# Designing a minibinder against TsaE from Sulfurovum

The target is the tRNA threonylcarbamoyladenosine biosynthesis protein TsaE from Sulfurovum; the sequence may be one domain of it.

Target sequence: MQTKITVSLQNISSVAKKLKELLPQNCIIFLNGTLASGKTTLTKAIVKEFGNLDSVTSPTFSLQNIYGNNIFHYDLYRVGFDEIMDLGLYEEFDKNGWHIVEWANPKLKTFLESAGYNTFNISINILDLNSREYILGA

The binder is a 91-residue minibinder.

Starting design: NAFSRVIDEGVRDELIEAIRELARELGVSEEETREAERLIEALVREVARSGSEEELLRRLDALSKAARDPEVRELIHVLKRRRGLRYAAAQ

Modelled complex:
């Protein structure tokens, strides 16, 4: 099932609310989009929607940040699949909550899908300076 | 005992078949697939004394973390995860 949501960035909270209604309590969310498309901005809105006021930044070097014990935020730009396996990072996806993944590689997506995790893709398209299109595909 | 023997034979065959299916799905080489099969056979022999699905899942988890080859680790982790979901659904 594919769901499209077009909003101005000022209304990004409506996307976070909709995602919370549509997605299960435990899932993996792959954020797909170009640099500066708004992957981290959407993550901030989601964290706020879950009632967490923590500062949200992309965990480019730490690989993972955790907000409120139930949102796990990953930036995998610098790591390949073999390194994820060697570090044991894949074990983190068994924890209850939302796993929000920036820059997932295709092999990791296949691995997680084959292992039976609840995975979802959100594509973020830039429409203009103030508008984004969010496409949820299952 | 009879429960242990029945579980071992059926469980072993089921896990080996699953590994072969997963290897095709994930594109894992025949050599790494055979290594995963050998590890599973050894693991099933060890679990025979316990006979519980929970112990089998715990041992699969340990095996997936101990496997040195990333492709072997991948197969065993996926097998463990799928079997765990099946077991949970049966409860």

Every structure and every binding outcome described here is computed; none has been measured.

## L26K

Evaluated in the starting design, L26K gives a binder that is predicted to bind more weakly, by a plain margin. Leu26 lies in the binder's helix 1, where it sits against the target's Thr110, a helix residue. With lysine there, the model does not settle on a reliable placement of the binder, so the new contacts cannot be read. One likely reason is that a charged side chain is a poor substitute for a greasy one in this contact. The mutation is dropped, and the starting design remains the working design.

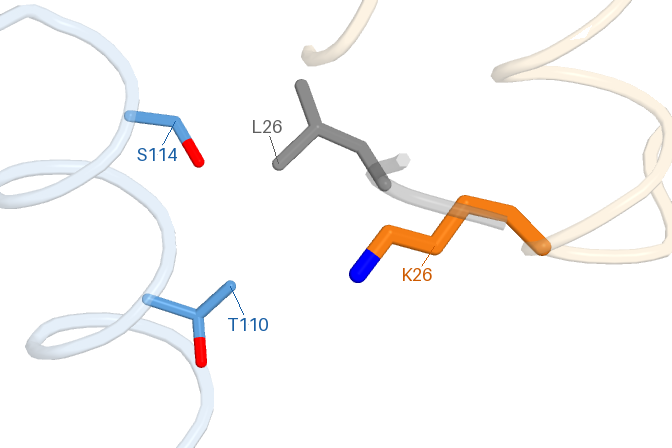
Close-up of L26K laid onto the earlier design's pose, with the old side chain in gray, the new one in orange and the target's Thr110 and Ser114 in blue. These views use one predicted model apiece and draw its polar contacts as dashes; the discussion ignores those that don't recur across predictions.

## H77F

According to the structural model, H77F increases binding to the target, and the predicted gain is large. His77 sits in the binder's helix 4, against the target's Tyr90 and Phe111, and hydrogen-bonds to Tyr117. Phe77 gives up that hydrogen bond but keeps both aromatic neighbors and now rests against Tyr117 as well. Elsewhere, the binder's Arg81 gains a hydrogen bond to the backbone of the target's Gly116. The gain probably reflects how well a nonpolar aromatic ring suits a pocket lined by three others. H77F is carried forward, so the working design now has Phe77.

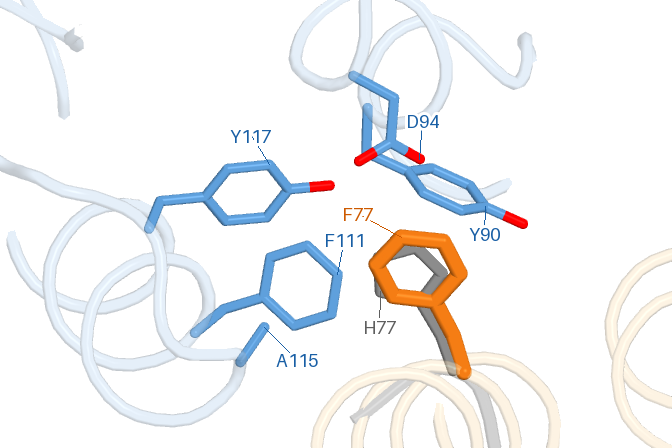
Close-up of H77F, with the target's Tyr90, Asp94, Phe111, Ala115 and Tyr117.

## R82V

R82V, when placed in the working design, shifts predicted binding unfavorably, by a plain margin. Arg82, also in helix 4, hydrogen-bonds to the backbone of the target's Ser114. Valine cannot do this; it rests against Ala115 instead. The model also loses a salt bridge further along the helix, between the binder's Glu71 and the target's Lys107. The simplest inference is that a small nonpolar contact does not repay the lost polar one, though the change at Glu71 may contribute. Arg82 stays.

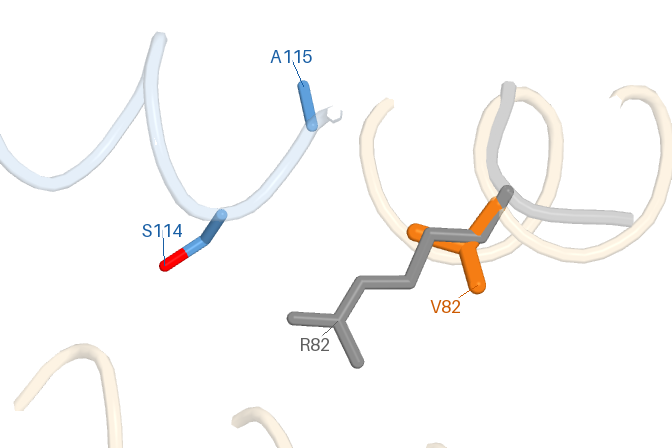
Close-up of R82V, with the target's Ser114 and Ala115.

## F77V

Evaluated in the working design, F77V gives a binder that is predicted to bind more weakly, again by a plain margin. This design returns to position 77 with a side chain that is still nonpolar but smaller and not aromatic. Val77 keeps its contacts with the target's Tyr90 and Phe111 but no longer reaches Tyr117. Being greasy is apparently not enough here: the size of the phenylalanine ring probably matters, because it lets one residue touch all three aromatic neighbors. Phe77 stays.

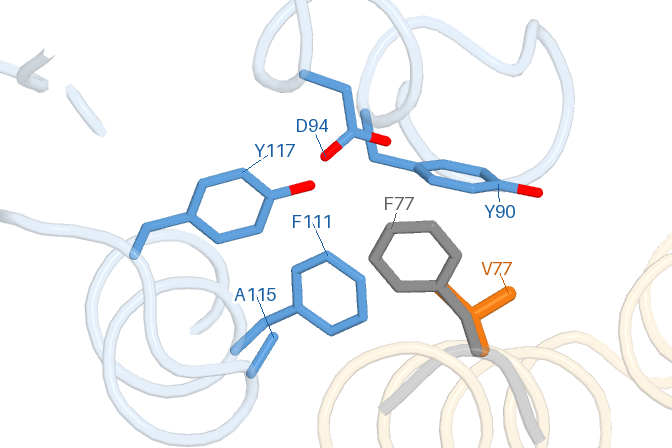
Close-up of F77V, with the target's Tyr90, Asp94, Phe111, Ala115 and Tyr117.

## L26I

According to the structural model, L26I decreases binding to the target, and the predicted loss is large. Isoleucine is as nonpolar as leucine and has the same number of atoms, so this looks like a gentle change. Yet the contact between Leu26 and the target's Thr110 disappears, and Ile26 only grazes Ser114. Polarity cannot explain this result. The likelier cause is the different shape of the side chain, which branches closer to the backbone, although so large a drop from one modest contact is not fully accounted for. Leu26 stays.

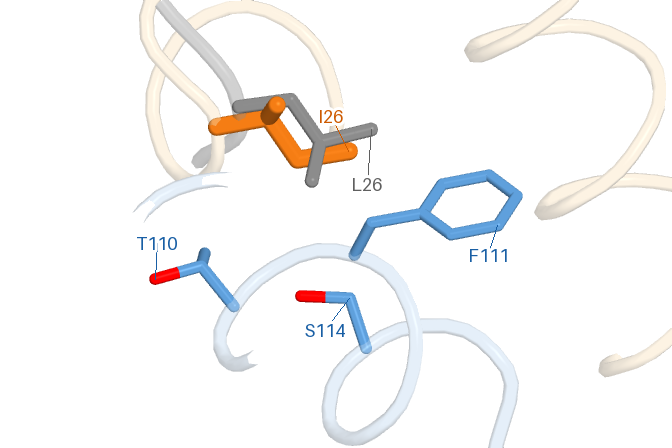
Close-up of L26I, with the target's Thr110, Phe111 and Ser114.

## L26K, now alongside Phe77

L26K, when placed in the working design, shifts predicted binding unfavorably, and by a large margin. It is the same mutation as before, but in a binder that now carries Phe77, and this time the pose can be read. Lys26 trades the contact with the target's Thr110 for a hydrogen bond to Ser114. Meanwhile the binder's neighboring Glu25 loses its own hydrogen bond to Ser114, and the salt bridge from Glu71 to Lys107 is gone. The new polar contact thus seems to replace an existing one rather than add to it. Leu26 stays.

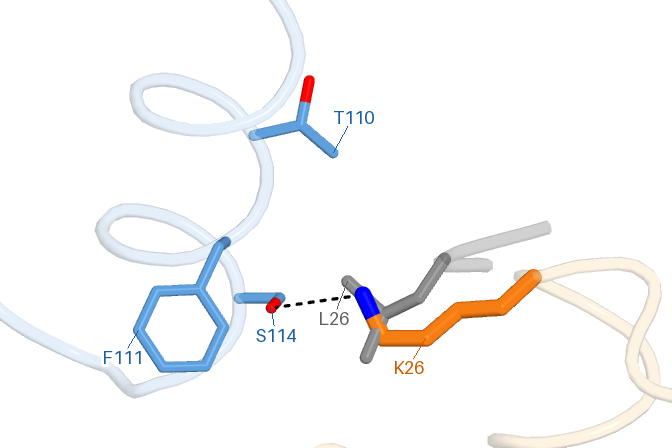
Close-up of L26K in the design with Phe77, showing the target's Thr110, Phe111 and Ser114.

## V78M

Evaluated in the working design, V78M gives a binder that is predicted to bind much more weakly. Val78 is the helix 4 residue next to Phe77, and it touches the target's Phe111, Ser114 and Ala115. Methionine is also nonpolar, but it is longer, and with it the model finds no dependable arrangement of the two proteins. A plausible reading is that the space facing these residues suits a compact side chain and has little room for a longer one. Val78 stays.

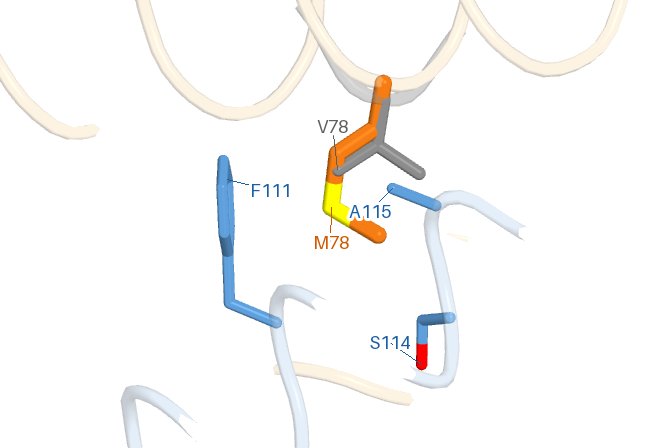
Close-up of V78M, with the target's Phe111, Ser114 and Ala115.

## R82L

According to the structural model, R82L decreases binding to the target, with a large predicted loss. This design tests a bigger nonpolar side chain than valine at the position where Arg82 hydrogen-bonds to the backbone of the target's Ser114. Leucine has no polar group to make that bond, and the predicted pose is too uncertain to show what it touches instead. Extra greasy bulk does not appear to compensate for the missing polarity. Arg82 stays.

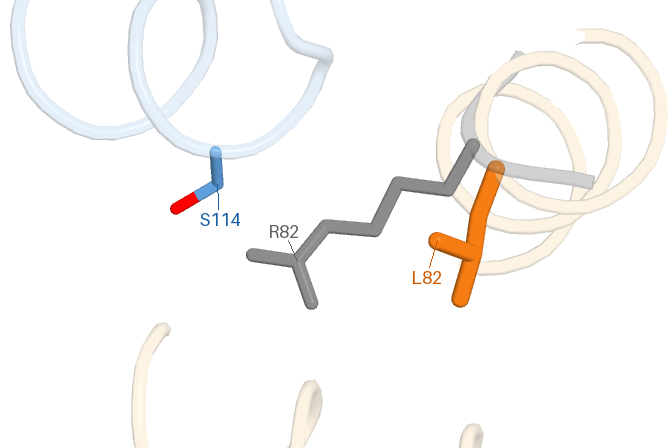
Close-up of R82L laid onto the earlier design's pose, with the target's Ser114.

## E74M

E74M, when placed in the working design, shifts predicted binding favorably, by a plain margin. Glu74 lies in helix 4 between two aromatic residues of the target, Phe81 and Phe111, where its charge has no partner. Met74 keeps both contacts and adds one with Lys107. The model also places the binder's Glu71 near the target's Asp82, a pairing of like charges that should be mildly unfavorable. The gain fits the idea that a long, flexible, nonpolar side chain suits this greasy surface better than a charged one. E74M is carried forward, joining H77F in the working design.

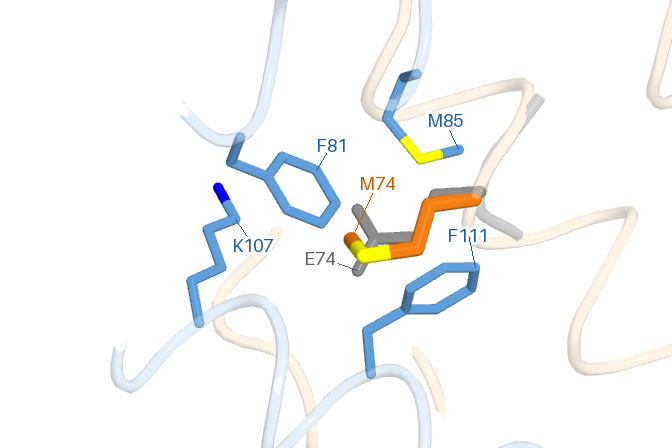
Close-up of E74M, with the target's Phe81, Met85, Lys107 and Phe111.

## R82V, now alongside Met74

Evaluated in the new working design, R82V gives a binder that is predicted to bind much more weakly. Arg82 here both hydrogen-bonds to the backbone of the target's Ser114 and rests against that residue. Val82 again moves to Ala115 and loses the hydrogen bond. Around it, Met74 gains a contact with the target's Met85, while Pro70 loses Asp82 and Glu71 loses its salt bridge with Lys107. As before, the missing polar contact is the likeliest cause, with the changes elsewhere clouding the picture. Arg82 stays.

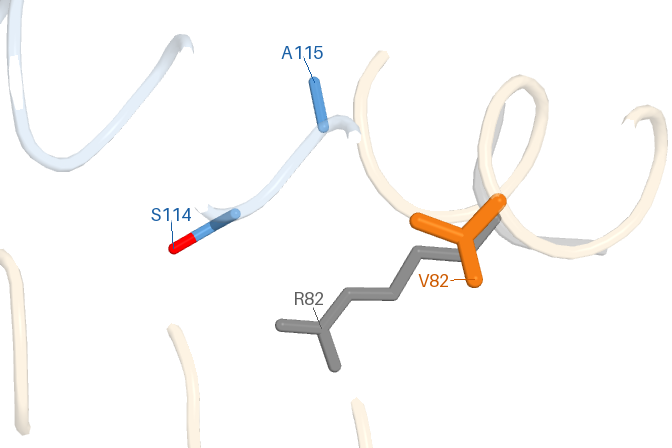
Close-up of R82V in the design with Met74, showing the target's Ser114 and Ala115.

## P70A

According to the structural model, P70A leaves binding to the target about where it was. Pro70 stands near the start of helix 4 and touches the target's Asp82 and Met85. Alanine, being smaller, keeps the contact with Met85 and loses the one with Asp82. That lost contact seems to be worth little, perhaps because a nonpolar side chain gains little from a charged neighbor. With no predicted advantage, the mutation is not adopted, and Pro70 stays.

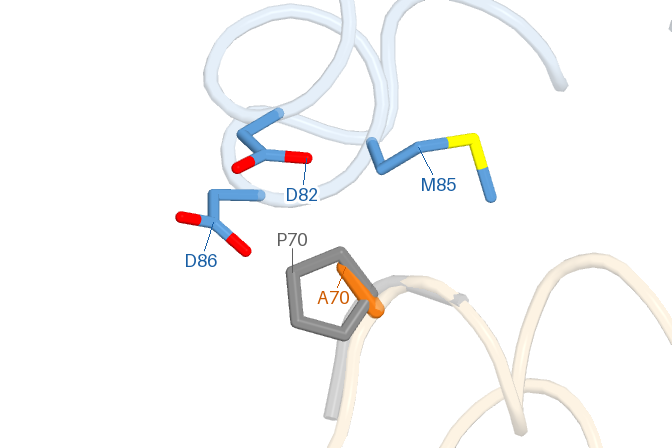
Close-up of P70A, with the target's Asp82, Met85 and Asp86.

## R73D

R73D, when placed in the working design, shifts predicted binding unfavorably, and by a large margin. Arg73, in helix 4, rests against the target's Met85. In the starting design it also forms a salt bridge with Asp86, so acidic residues are close by. Aspartate is shorter and reverses the charge, and the model no longer gives a trustworthy pose. Repulsion between the new negative charge and the target's acidic surface is the probable reason. Arg73 stays for now.

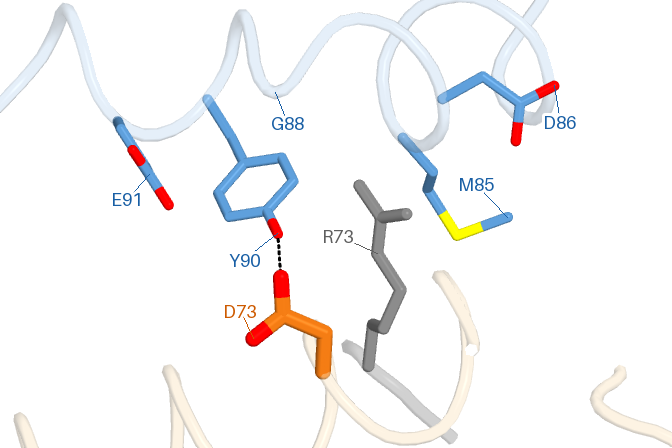
Close-up of R73D, with the target's Met85, Asp86, Gly88, Tyr90 and Glu91.

## R73K

Evaluated at the same position, R73K gives a binder that is predicted to bind more strongly than the working design, by a plain margin. Lysine keeps the positive charge that aspartate reverses. It also keeps the contact with the target's Met85 and adds one with Tyr90. In exchange, the binder's Arg82 no longer rests against Ser114, though its hydrogen bond to that residue's backbone remains. The added contact with Tyr90 may account for the gain, but the contacts give no clear reason why lysine should outdo arginine. R73K is carried forward, so the working design now holds Phe77, Met74 and Lys73.

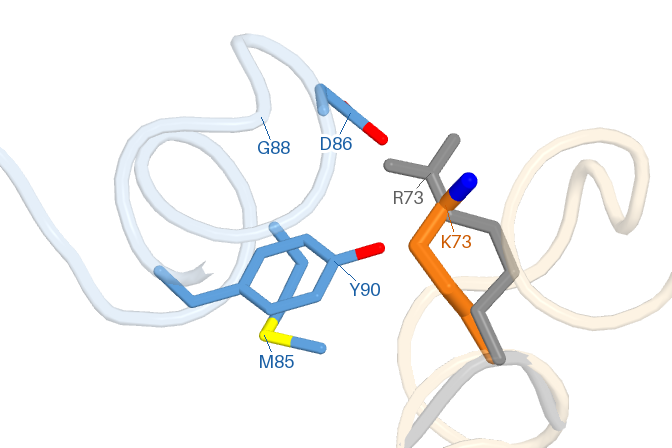
Close-up of R73K, with the target's Met85, Asp86, Gly88 and Tyr90.

## R82E

According to the structural model, R82E decreases binding to the target, by a plain margin. Glutamate is polar, like arginine, but carries the opposite charge and is shorter. Arg82's hydrogen bond to the backbone of the target's Ser114 disappears, and Glu82 makes no lasting contact in its place. Polarity alone therefore seems insufficient here; arginine's greater length is one likely difference. Arg82 stays.

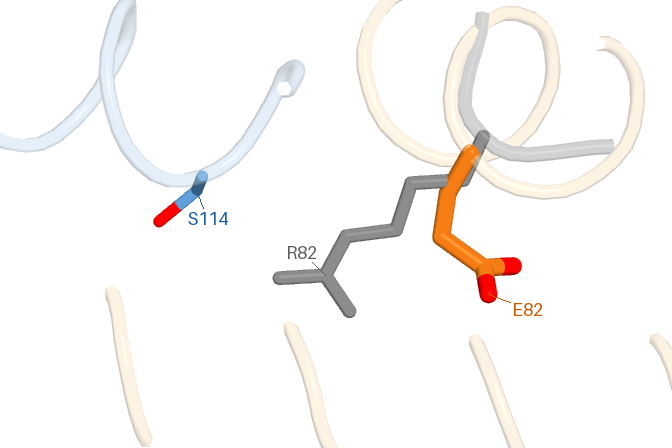
Close-up of R82E, with the target's Ser114.

## E71D

E71D, when placed in the working design, leaves predicted binding about where it was. Glu71, in helix 4, forms a salt bridge with the target's Lys107 while lying uncomfortably close to the like-charged Asp82. Aspartate is one carbon shorter but has the same charge, and the model shows it with the same favorable and unfavorable partners. An unchanged set of contacts fits an unchanged outcome. The mutation is not adopted, and Glu71 stays.

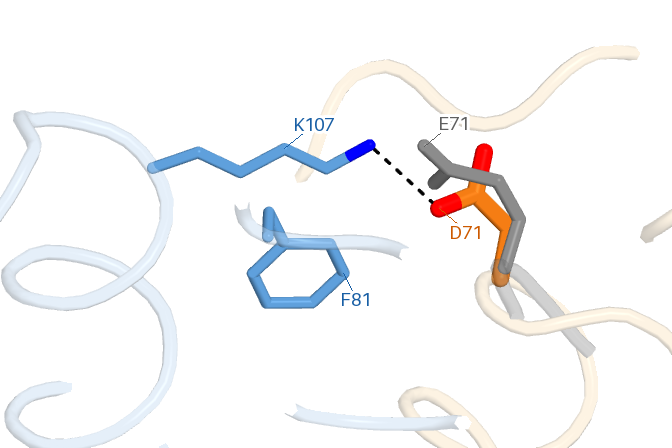
Close-up of E71D, with the target's Phe81 and Lys107.

## R81P

Evaluated in the working design, R81P gives a binder that is predicted to bind much more weakly. Arg81 is the busiest residue of helix 4: it forms a salt bridge with the target's Asp94, hydrogen-bonds to Tyr117 and to the backbone of Ala115 and Gly116, and rests against Ala115 and Tyr117. Proline has no charge with which to replace the salt bridge, and no reliable pose emerges. Because proline also tends to disrupt helices, this design cannot separate the loss of arginine's contacts from damage to the helix itself. Arg81 stays.

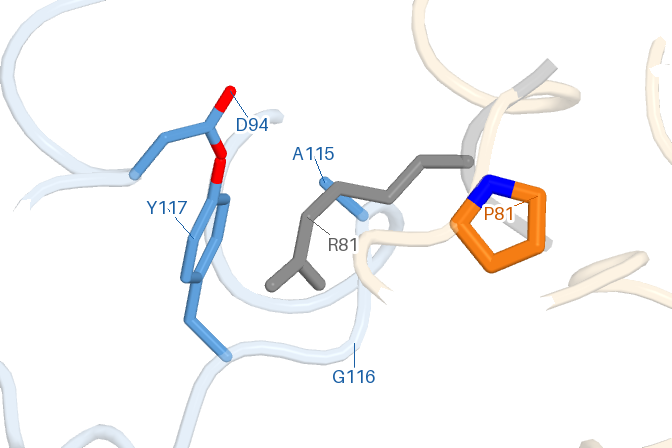
Close-up of R81P, with the target's Asp94, Ala115, Gly116 and Tyr117.

## E32G

According to the structural model, E32G leaves binding to the target essentially unaffected. Glu32 lies in the binder's helix 2 and has no lasting contact with the target, and neither does the glycine that replaces it. The one recorded difference is elsewhere, where Glu71 is no longer close to the target's Asp82. With no contact at position 32 to lose, little change is expected. The mutation is not adopted, and Glu32 stays.

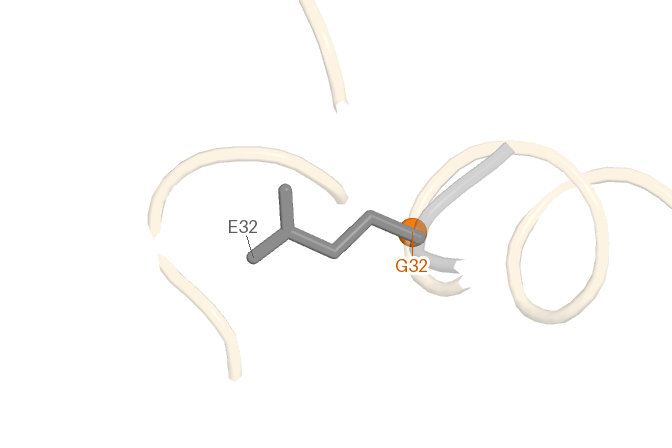
Close-up of E32G, where no target residue is close enough to be drawn.

## F77D

F77D, when placed in the working design, shifts predicted binding unfavorably, and by a large margin. Phe77 is in contact with the target's Tyr90, Phe111 and Tyr117. Aspartate is small, charged and not aromatic, and the model cannot place the resulting binder with any confidence. Putting a negative charge among three aromatic side chains is the probable cause. Phe77 stays.

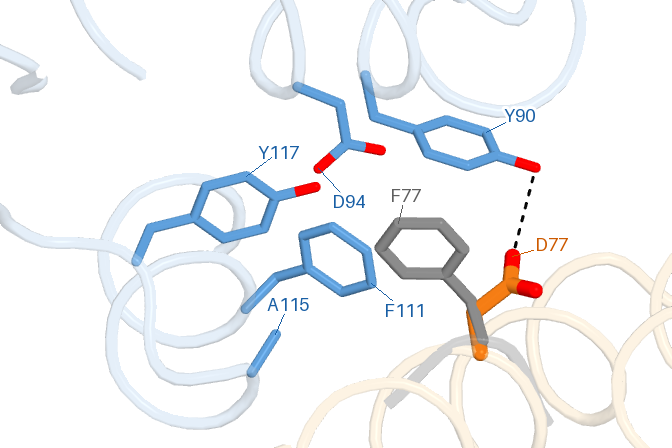
Close-up of F77D, with the target's Tyr90, Asp94, Phe111, Ala115 and Tyr117.

## The final design

The best design overall is the working design as it now stands: the starting sequence with H77F, E74M and R73K. It is predicted to bind far more strongly than the starting design, and its modelled interface is a confident one.

Final design: NAFSRVIDEGVRDELIEAIRELARELGVSEEETREAERLIEALVREVARSGSEEELLRRLDALSKAARDPEVKMLIFVLKRRRGLRYAAAQ

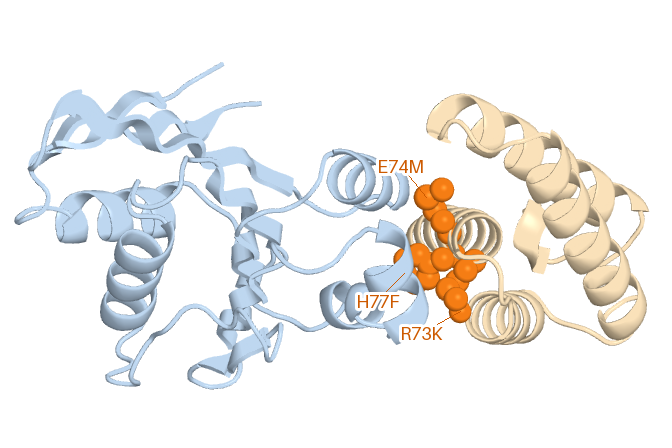
The whole final complex, with the target in pale blue, the binder in pale orange and the side chains that differ from the start shown as orange spheres.

## What this target wants from a binder

The predictions favor a binder that lays one helix, here helix 4, along the target's aromatic and acidic surface, with a smaller contribution from helix 1.

Position 77 is the clearest lesson. It favors a large, nonpolar aromatic side chain that reaches Tyr90, Phe111 and Tyr117 together. Histidine, valine and aspartate are all predicted to do less well than phenylalanine. Position 74, facing Phe81 and Phe111, favors methionine over glutamate. Position 78 favors compact valine over the longer methionine, so what suits one greasy site need not suit its neighbor.

The polar positions are just as particular. Position 82 favors arginine, which hydrogen-bonds to the backbone of Ser114; valine, leucine and glutamate all lose ground. Position 73, close to Asp86, favors a positive charge, with lysine predicted to beat arginine and aspartate to be much worse. Arg81 links Asp94 to the loop at Gly116 and Tyr117, and is best kept, although the only replacement tried was proline, which may also harm the helix.

In helix 1, position 26 favors leucine against Thr110. Both lysine and isoleucine are predicted to weaken binding, so shape seems to matter there as well as polarity.

Some positions are more forgiving. Alanine at 70, aspartate at 71 and glycine at 32 change little, which makes them reasonable places to adjust other properties of the binder.

The things to avoid are negative charge at positions 73, 77 and 82, nonpolar replacements for Arg82, and the assumption that similar side chains are interchangeable at a tight contact.